# Designing a minibinder against an archaeal GINS protein

The target is a GINS subunit domain-containing protein from an unclassified member of Candidatus Bathyarchaeota.

Target sequence: MSINDFETDYESSMIKARVVHDTPELFFSGKTFGPFKVGDEIQIPRWLAKELTKNRIVKILDEKPLEVPDLAKIHWRESIPESREIPPLDYDFYSKLKELLRELSEKKDKDQSQKALFENALSQSKDIINCRLHKIVYLATNPSITVVTIKKMTAEERRLYNDLRSIIDEWKNKILHLEDEK

The starting design is a helical minibinder of 67 residues: SEELERLTEEAEEVENEEEAEKMIKKLERKKKEASPEDKEYYEFLKGLARLMAFIKEFNKKEREGNQ

Predicted structure:
């Protein structure tokens, strides 16, 4: 696990798991998880679930992939033109999107129906990305957005937002000559 | 943040509770000197050290209990 993985992947994505072996209390970034007892159904961050599943301490129960109807609903919500707020997406949405597109791309050569399905999903994905990019850029001009707003972003979007904040702040400081060190 | 990457590797190499406690104390000292952006990552690393200790001690007990 790298620093980038912590900052961009899975930090707040919760998934369901069943406990296979008793676990002690675990503390991460001011949050407490557990203790867990054998047989419990729990919700834990995806990265923690992956580590514990790897060692057969829990079993992941709720791994629902992104499906074409889900993508269409998200596309519709993002297409509403008047909203300045960013609609919430799951922290791991883009990881699931890549998986969906990969699966559809593997089937596209079978017939024209599958090819059309892939091309439509790809088009919706590009629209979603563009809509959210515009909203993230707008939000990055505001130094005081809330934690609630940040939690509506995916892992990748939070990294983009933070990078944009840094670039914009540095540019403004240069224009105003507020820092001697620069 | 080459230091943070090195500390991450150290936390992942923790093998028992004793090593976890030593690593946690080291991380607390370094957190006091860290930038505000990095403090949350130091808290994560403390949790990671505890997790690795638990996992590796769990795996040891499973081998001993089965064999």
């Amino acid at each position: 696990m790298s620093i980038n993985d912590f900052e961009t992947d899975y930090e707040s994505s919760m998934i369901k798991a069943r406990v296979v072996h008793d676990t002690p209390e675990l503390f991460f970034s001011g949050k407490t998880f557990g203790p867990f007892k054998v047989g419990d159904e729990i919700q834990i961050p995806r990265w923690l679930a992956k580590e514990l599943t790897k060692n057969r301490i829990v079993k992941i129960l709720d791994e629902k992939p992104l499906e074409v109807p889900d993508l269409a609903k998200i596309h519709w919500r993002e297409s509403i033109p008047e909203s300045r707020e960013i609609p919430p997406l799951d922290y791991d949405f883009y990881s699931k999107l890549k998986e969906l597109l990969r699966e559809l791309s593997e089937k596209k050569d079978k017939d024209q129906s599958q090819k059309a399905l892939f091309e439509n999903a790809l088009s919706q994905s590009k629209d979603i990305i563009n809509c959210r990019l515009h909203k993230i850029v707008y939000l990055a001009t505001n130094p005081s957005i809330t934690v609630v707003t940040i939690k509506k972003m995916t892992a990748e979007e939070r990294r983009l937002y933070n990078d944009l904040r840094s670039i914009i702040d540095e540019w403004k400081n240069k224009i105003l000559h507020l820092e001697d060190e620069k | 943040s080459e230091e943070l990457e090195r500390l991450t590797e150290e936390a992942e190499e923790v093998e028992n509770e004793e090593e976890a406690e030593k690593m946690i104390k080291k991380l607390e000292r370094k957190k006091k000197e860290a930038s505000p952006e990095d403090k949350e990552y130091y808290e994560f690393l403390k949790g990671l050290a505890r997790l690795m200790a638990f996992i590796k001690e769990f795996n040891k007990k499973e081998r001993e209990g089965n064999q």

The target site spans the N-terminal residues M1 to E7, the loops and strands from H21 to F33, and a helix and loop from W47 to I57. All structures and binding effects here are computational estimates that have not been tested by experiment.

Substitutions are always in the binder, on its third helix unless noted. Each variant is compared with the working design, the best so far.

## Variant 1: N59W

Binder N59 hydrogen-bonds to target N55. With tryptophan in its place, the design ranks worse and cannot be docked reliably. Trading a polar partner for a bulky ring may be the cause.

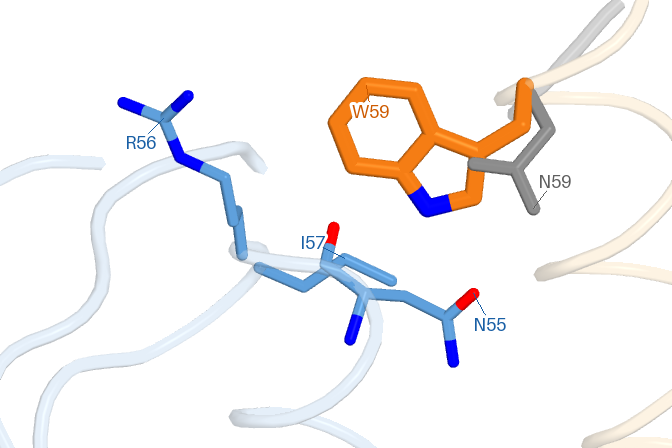
N59W overlaid on the earlier pose near target N55, R56 and I57, with the old side chain gray, the new one orange and target residues blue. In every panel, a dashed line is a polar contact in that particular model; the discussion ignores those that don't recur across predictions.

## Variant 2: E40R/F54T

Binder E40 touches target S29 and shares a backbone hydrogen bond with it, while F54 lies against target T23, P24 and I57. The pair is predicted to be harmful, and the binding mode becomes uncertain. Threonine probably covers too little of that patch, though the charge reversal could also contribute.

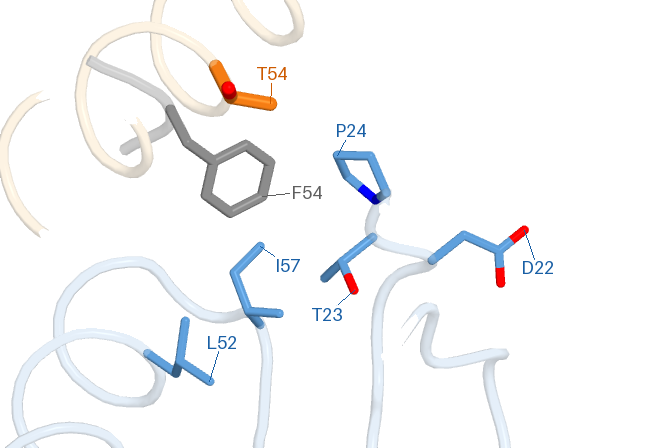
F54T beside target T23, P24 and I57.

## Variant 3: L4M/E43Y/G47A/E62W

All four original residues are peripheral: L4, on the first helix, grazes target I3, while E43 brushes target S29, G47 target F27 and F28, and E62 target H21. The modelled interface deteriorates. With no dependable pose, the loss cannot be traced to one substitution.

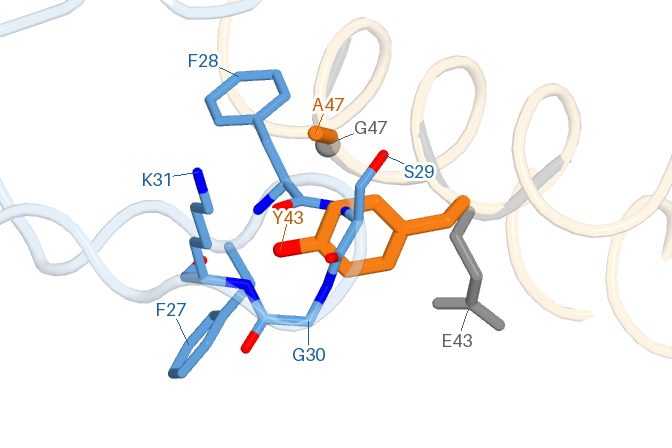
E43Y and G47A overlaid on the earlier pose near target F27, F28 and S29.

## Variant 4: E43F/N59S

Binder E43 just reaches target S29, and N59 holds the hydrogen bond to target N55. This variant is expected to be a weaker binder, and its placement is unresolved. Serine may be too short to reach N55, or the added ring may fit poorly.

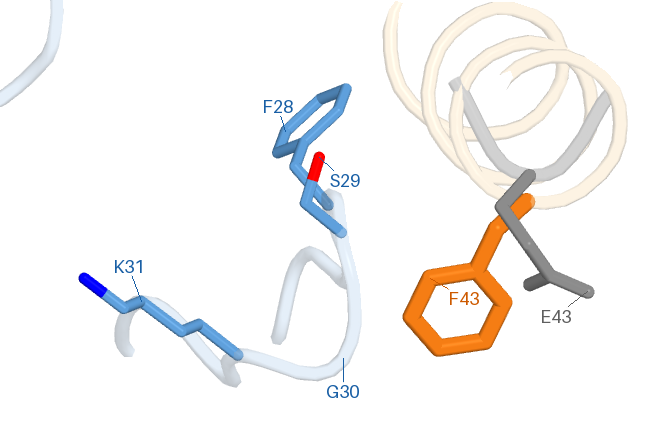
E43F near target F28, S29 and G30.

## Variant 5: G47R

Binder G47 makes slight contact with target F27 and F28. Arginine is predicted to diminish binding and yields no trustworthy complex. The helix may need the clearance that glycine leaves beside these rings.

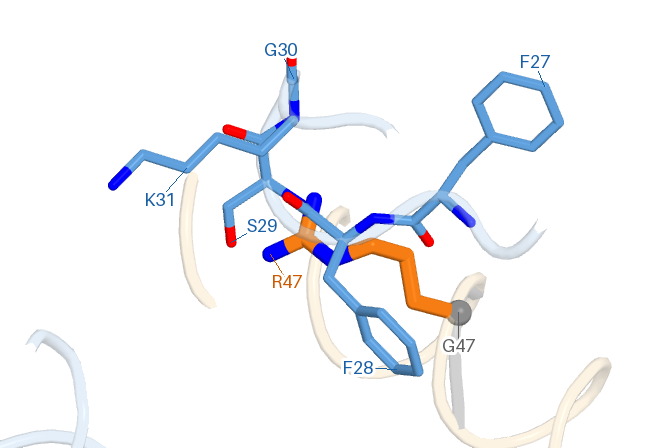
G47R overlaid on the earlier pose near target F27, F28 and S29.

## Variant 6: T8Y/G47K/L48V/E62N

Binder T8, on the first helix, has no regular partner. G47 and L48 skim target F28, and E62 skims target H21. The combination ranks worse, without a settled pose. All three replacements of G47 have accompanied losses, consistent with limited room, although only arginine is tested alone.

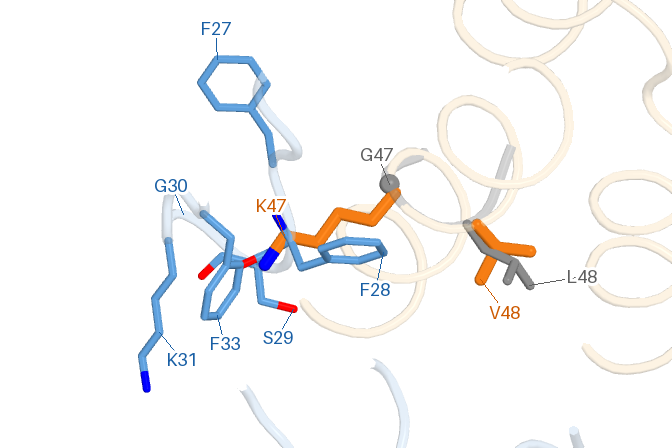
G47K and L48V overlaid on the earlier pose near target F27, F28 and F33.

## Variant 7: N59F

Phenylalanine replaces the binder asparagine that bonds to target N55. The substitution is predicted to be harmful, and docking is ambiguous. Together with N59W, this suggests that an aromatic ring suits this polar spot poorly.

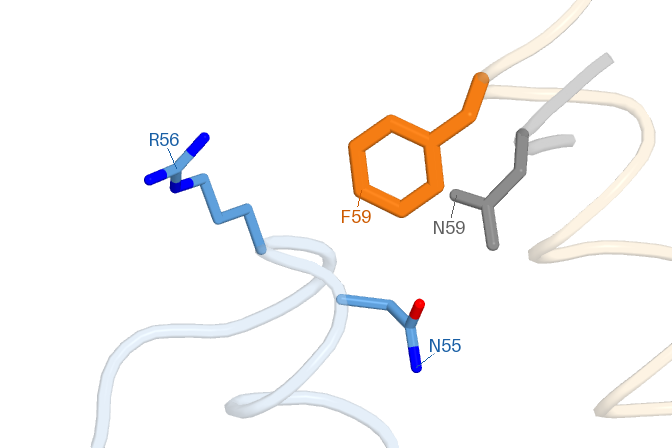
N59F beside target N55 and R56.

## Variant 8: E40T

Binder E40 rests against target S29, with a backbone hydrogen bond between them. The modelled interface deteriorates, leaving no reliable arrangement. Threonine's shorter, branched side chain might disturb the helix or this contact, but the cause is unclear.

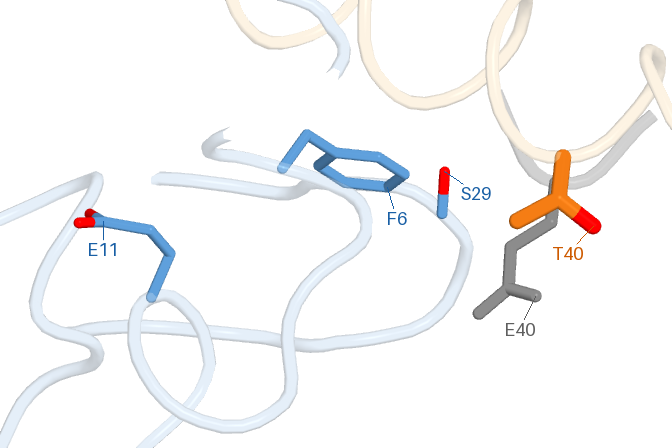
E40T with target F6, E11 and S29.

## Variant 9: Y41R/N59R

Binder Y41 leans on target I3, and N59 bonds to target N55. The two arginines are predicted to boost binding, and this becomes the working design.

R41 keeps the I3 contact and adds a salt bridge to target E7. R59 retains the hydrogen bond and also lies along N55. Elsewhere, binder E5 gains a hydrogen bond to target S2, and binder L45 meets target I3. Arginine's long stem and charged tip plausibly suit both places, though neither substitution is isolated.

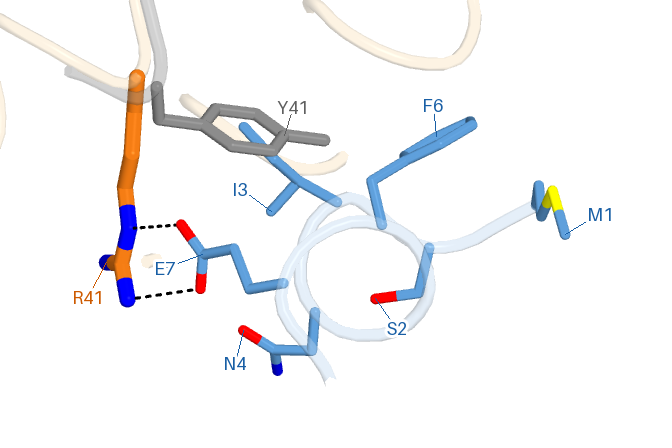
Y41R with target I3, N4 and E7.

## Variant 10: F44M

Binder F44 nestles among target F6, F28 and W47 and shares a backbone hydrogen bond with target S29. With methionine, the design is expected to be a much weaker binder, and no convincing pose remains. A flexible chain apparently cannot replace a flat ring in this aromatic cluster.

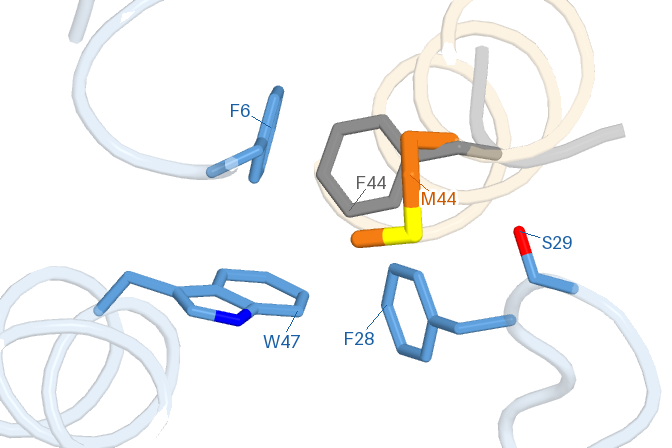
F44M among target F6, F28 and W47.

## Variant 11: S35D/R41Y/F58L/K61I

Binder S35, in a loop, and K61 have no lasting target contacts. R41 engages target I3 and E7, and F58 covers target H21 and I57. The variant ranks worse.

Y41 holds neither partner, L58 keeps only H21, and D35 and I61 add no contacts. Binder E5 and L45 lose their hold on target S2 and I3, and R59 sits near the like-charged target R56. The pattern supports a role for R41 in securing the target's N-terminal helix.

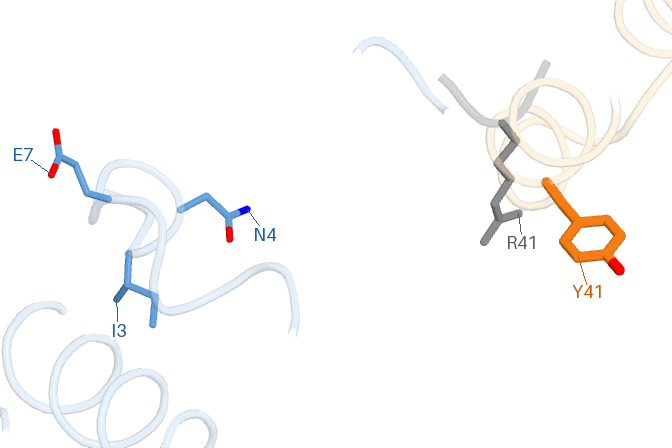
R41Y near target I3, N4 and E7.

## Variant 12: R41E/L45T/I55S

Binder R41 pairs with target E7 and, like L45, touches target I3. I55 lies against target L52 and N55. The modelled interface deteriorates sharply, and the binder has no well-defined position. Possible repulsion from E7 and the loss of two hydrophobic side chains could each contribute.

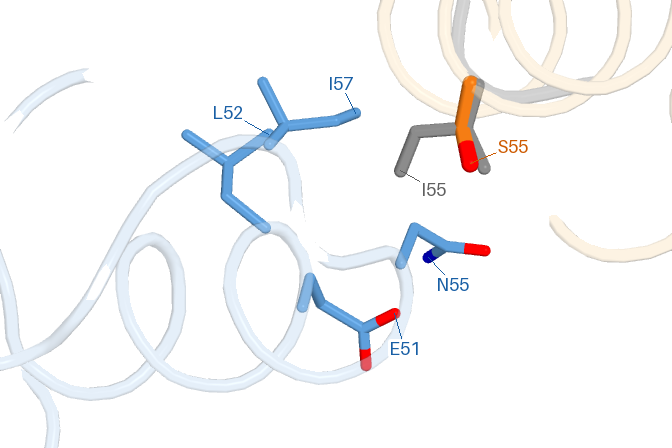
I55S overlaid on the earlier pose near target L52, N55 and I57.

## Variant 13: E5S/L48W/F58Q

Binder E5, on the first helix, hydrogen-bonds to target S2. L48 touches target F6, and F58 covers target H21 and I57. The set is predicted to be harmless but no better, so it is not carried forward.

W48 reaches target M1, F28, W47 and E51, and Q58 hydrogen-bonds to H21. However, S5 lets go of S2, and position 58 no longer touches I57. The gains and losses may cancel.

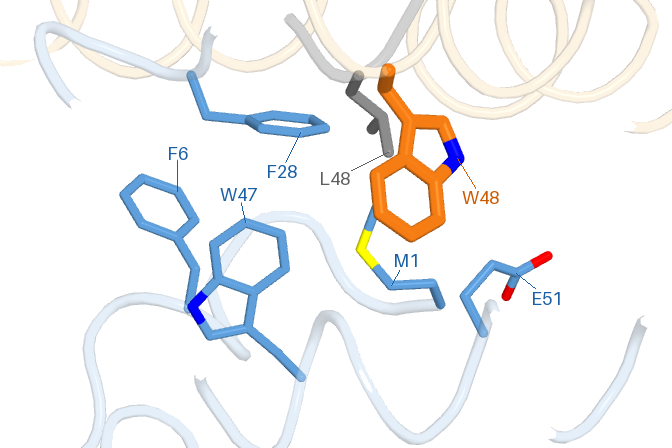
L48W among target M1, F28, W47 and E51.

## Variant 14: E12M

On the first helix, binder E12 touches target M1 and hydrogen-bonds to its backbone. Methionine is predicted to be helpful and joins the working design.

M12 only grazes target F6 and E51, while binder E62 gains a salt bridge to target R56. Removing a negative charge near E51 might help, but the direct contacts do not explain the gain.

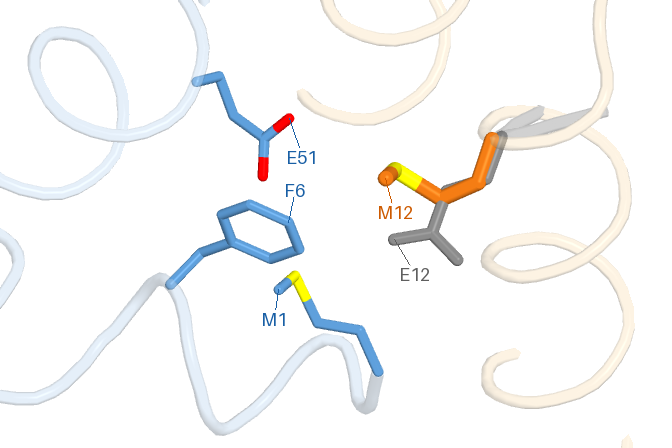
E12M with target M1, F6 and E51.

## Variant 15: F58L/R59L/K61I/E62F

Binder F58 covers target H21 and I57, R59 lies along target N55, E62 pairs with target R56, and K61 has no consistent partner. This variant ranks far worse and cannot be placed with confidence. Replacing three charged residues with hydrophobic ones may mismatch the site's polar edge, and F58L and K61I also appear in an earlier loss.

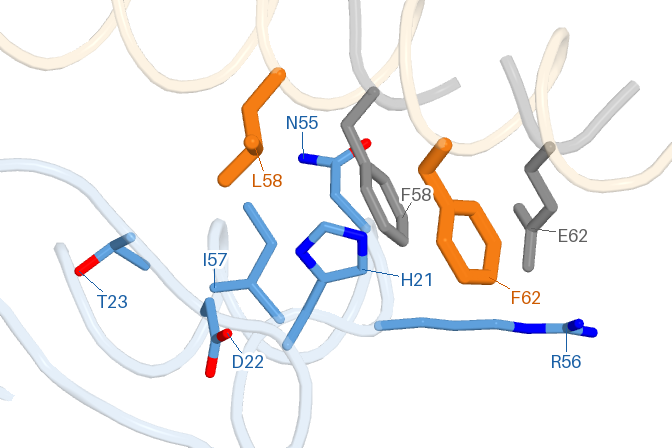
F58L and E62F near target H21, R56 and I57.

## Variant 16: F54W/F58I/E62M

Binder F54 contacts target T23, P24 and I57, F58 contacts target H21 and I57, and E62 forms the salt bridge to target R56. The modelled interface improves, and all three substitutions are kept.

W54 spreads across target T23, P24, L26 and F33 and hydrogen-bonds to the P24 backbone, which phenylalanine's ring cannot do. I58 now covers T23, P24 and I57, while M62 takes over H21 and I57. The three seem to fill the surface more fully together, even though binder E40 and F44 lose their bonds to target S29.

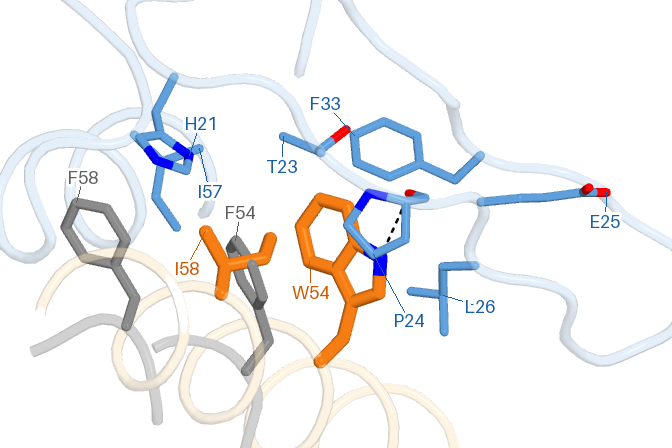
F54W and F58I with target T23, P24, L26, F33 and I57.

## Variant 17: E5D/E9R/A11V/R50A

On the first helix, binder E5 bonds to target S2, while E9 and A11 have no persistent partners. On the third, R50 lies across target L26 and F28. The variant is expected to be a stronger binder and becomes the working design.

D5 keeps the S2 bond and adds one to the backbone of target I3. R9 brushes target M1, V11 stays out of contact, and A50 retains F28. Binder T8 and M12 also settle against M1. The shorter aspartate may draw the target's N-terminus closer, though the four substitutions share the credit.

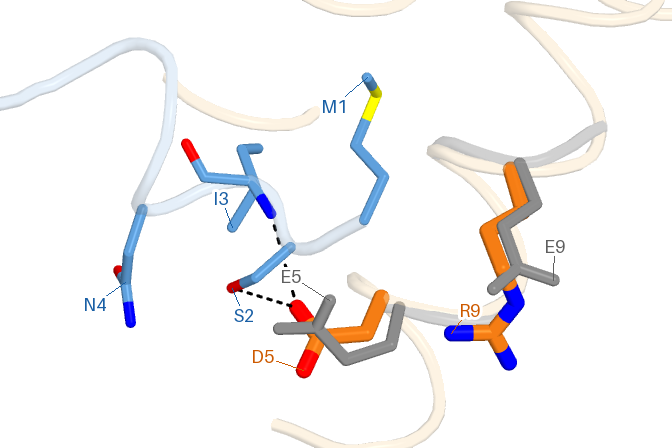
E5D and E9R beside target M1, S2 and I3.

## Variant 18: L48Y/R59S

Binder L48 sits against target F6 and W47, and R59 lies along target N55, close to the positive target R56. The pair is predicted to diminish binding greatly.

Y48 keeps both contacts and adds a hydrogen bond to target E51, but S59 scarcely reaches N55. Binder K46 and A50 lose target F28, and M62 loses target I57. Since the larger W48 is tolerated in variant 13, serine is the likelier culprit, although neither substitution is isolated.

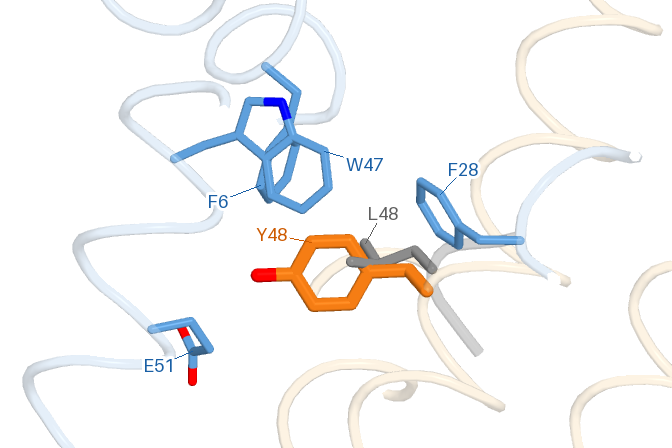
L48Y with target F6, W47 and E51.

## The final design

Variant 17 is the best overall. It ranks far better than the start and has a confidently predicted interface, carrying E5D/E9R/A11V/E12M/Y41R/R50A/F54W/F58I/N59R/E62M.

Final sequence: SEELDRLTREVMEVENEEEAEKMIKKLERKKKEASPEDKERYEFLKGLAALMAWIKEIRKKMREGNQ

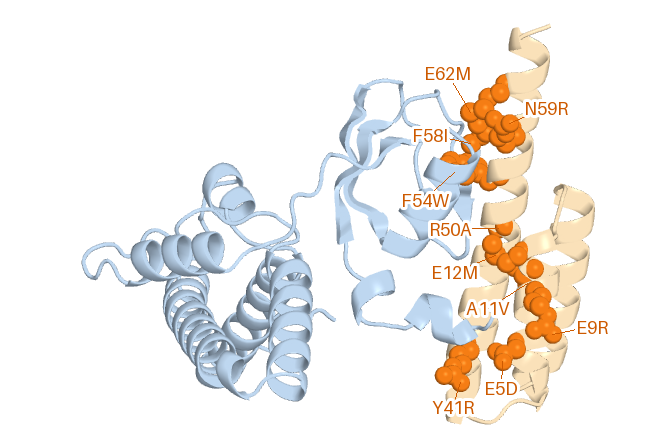
The final complex, with the target pale blue, the binder pale orange and side chains that differ from the start as orange spheres.

## What this target wants

The predictions favor a hydrophobic face along the binder's third helix. At its center, F44 and L48 meet target F6 and W47, while L51 meets target L26, W47 and L48. Farther along, W54 supplies a broad ring and a hydrogen bond to the backbone of target P24, and I55, I58 and M62 surround target I57.

At the edges, the models favor polar side chains with suitable reach: D5 at target S2 and I3, R41 at target E7, and R59 along target N55. Methionine is preferred to glutamate at binder position 12, near target M1.

Substitutions that the predictions disfavor on their own are F44M, G47R, E40T and aromatic rings at position 59. With less certainty, because they appear only in combinations, the models also argue against other replacements of G47, small polar residues at 54, 55 or 59, leucine at 58, and giving up arginine at 41.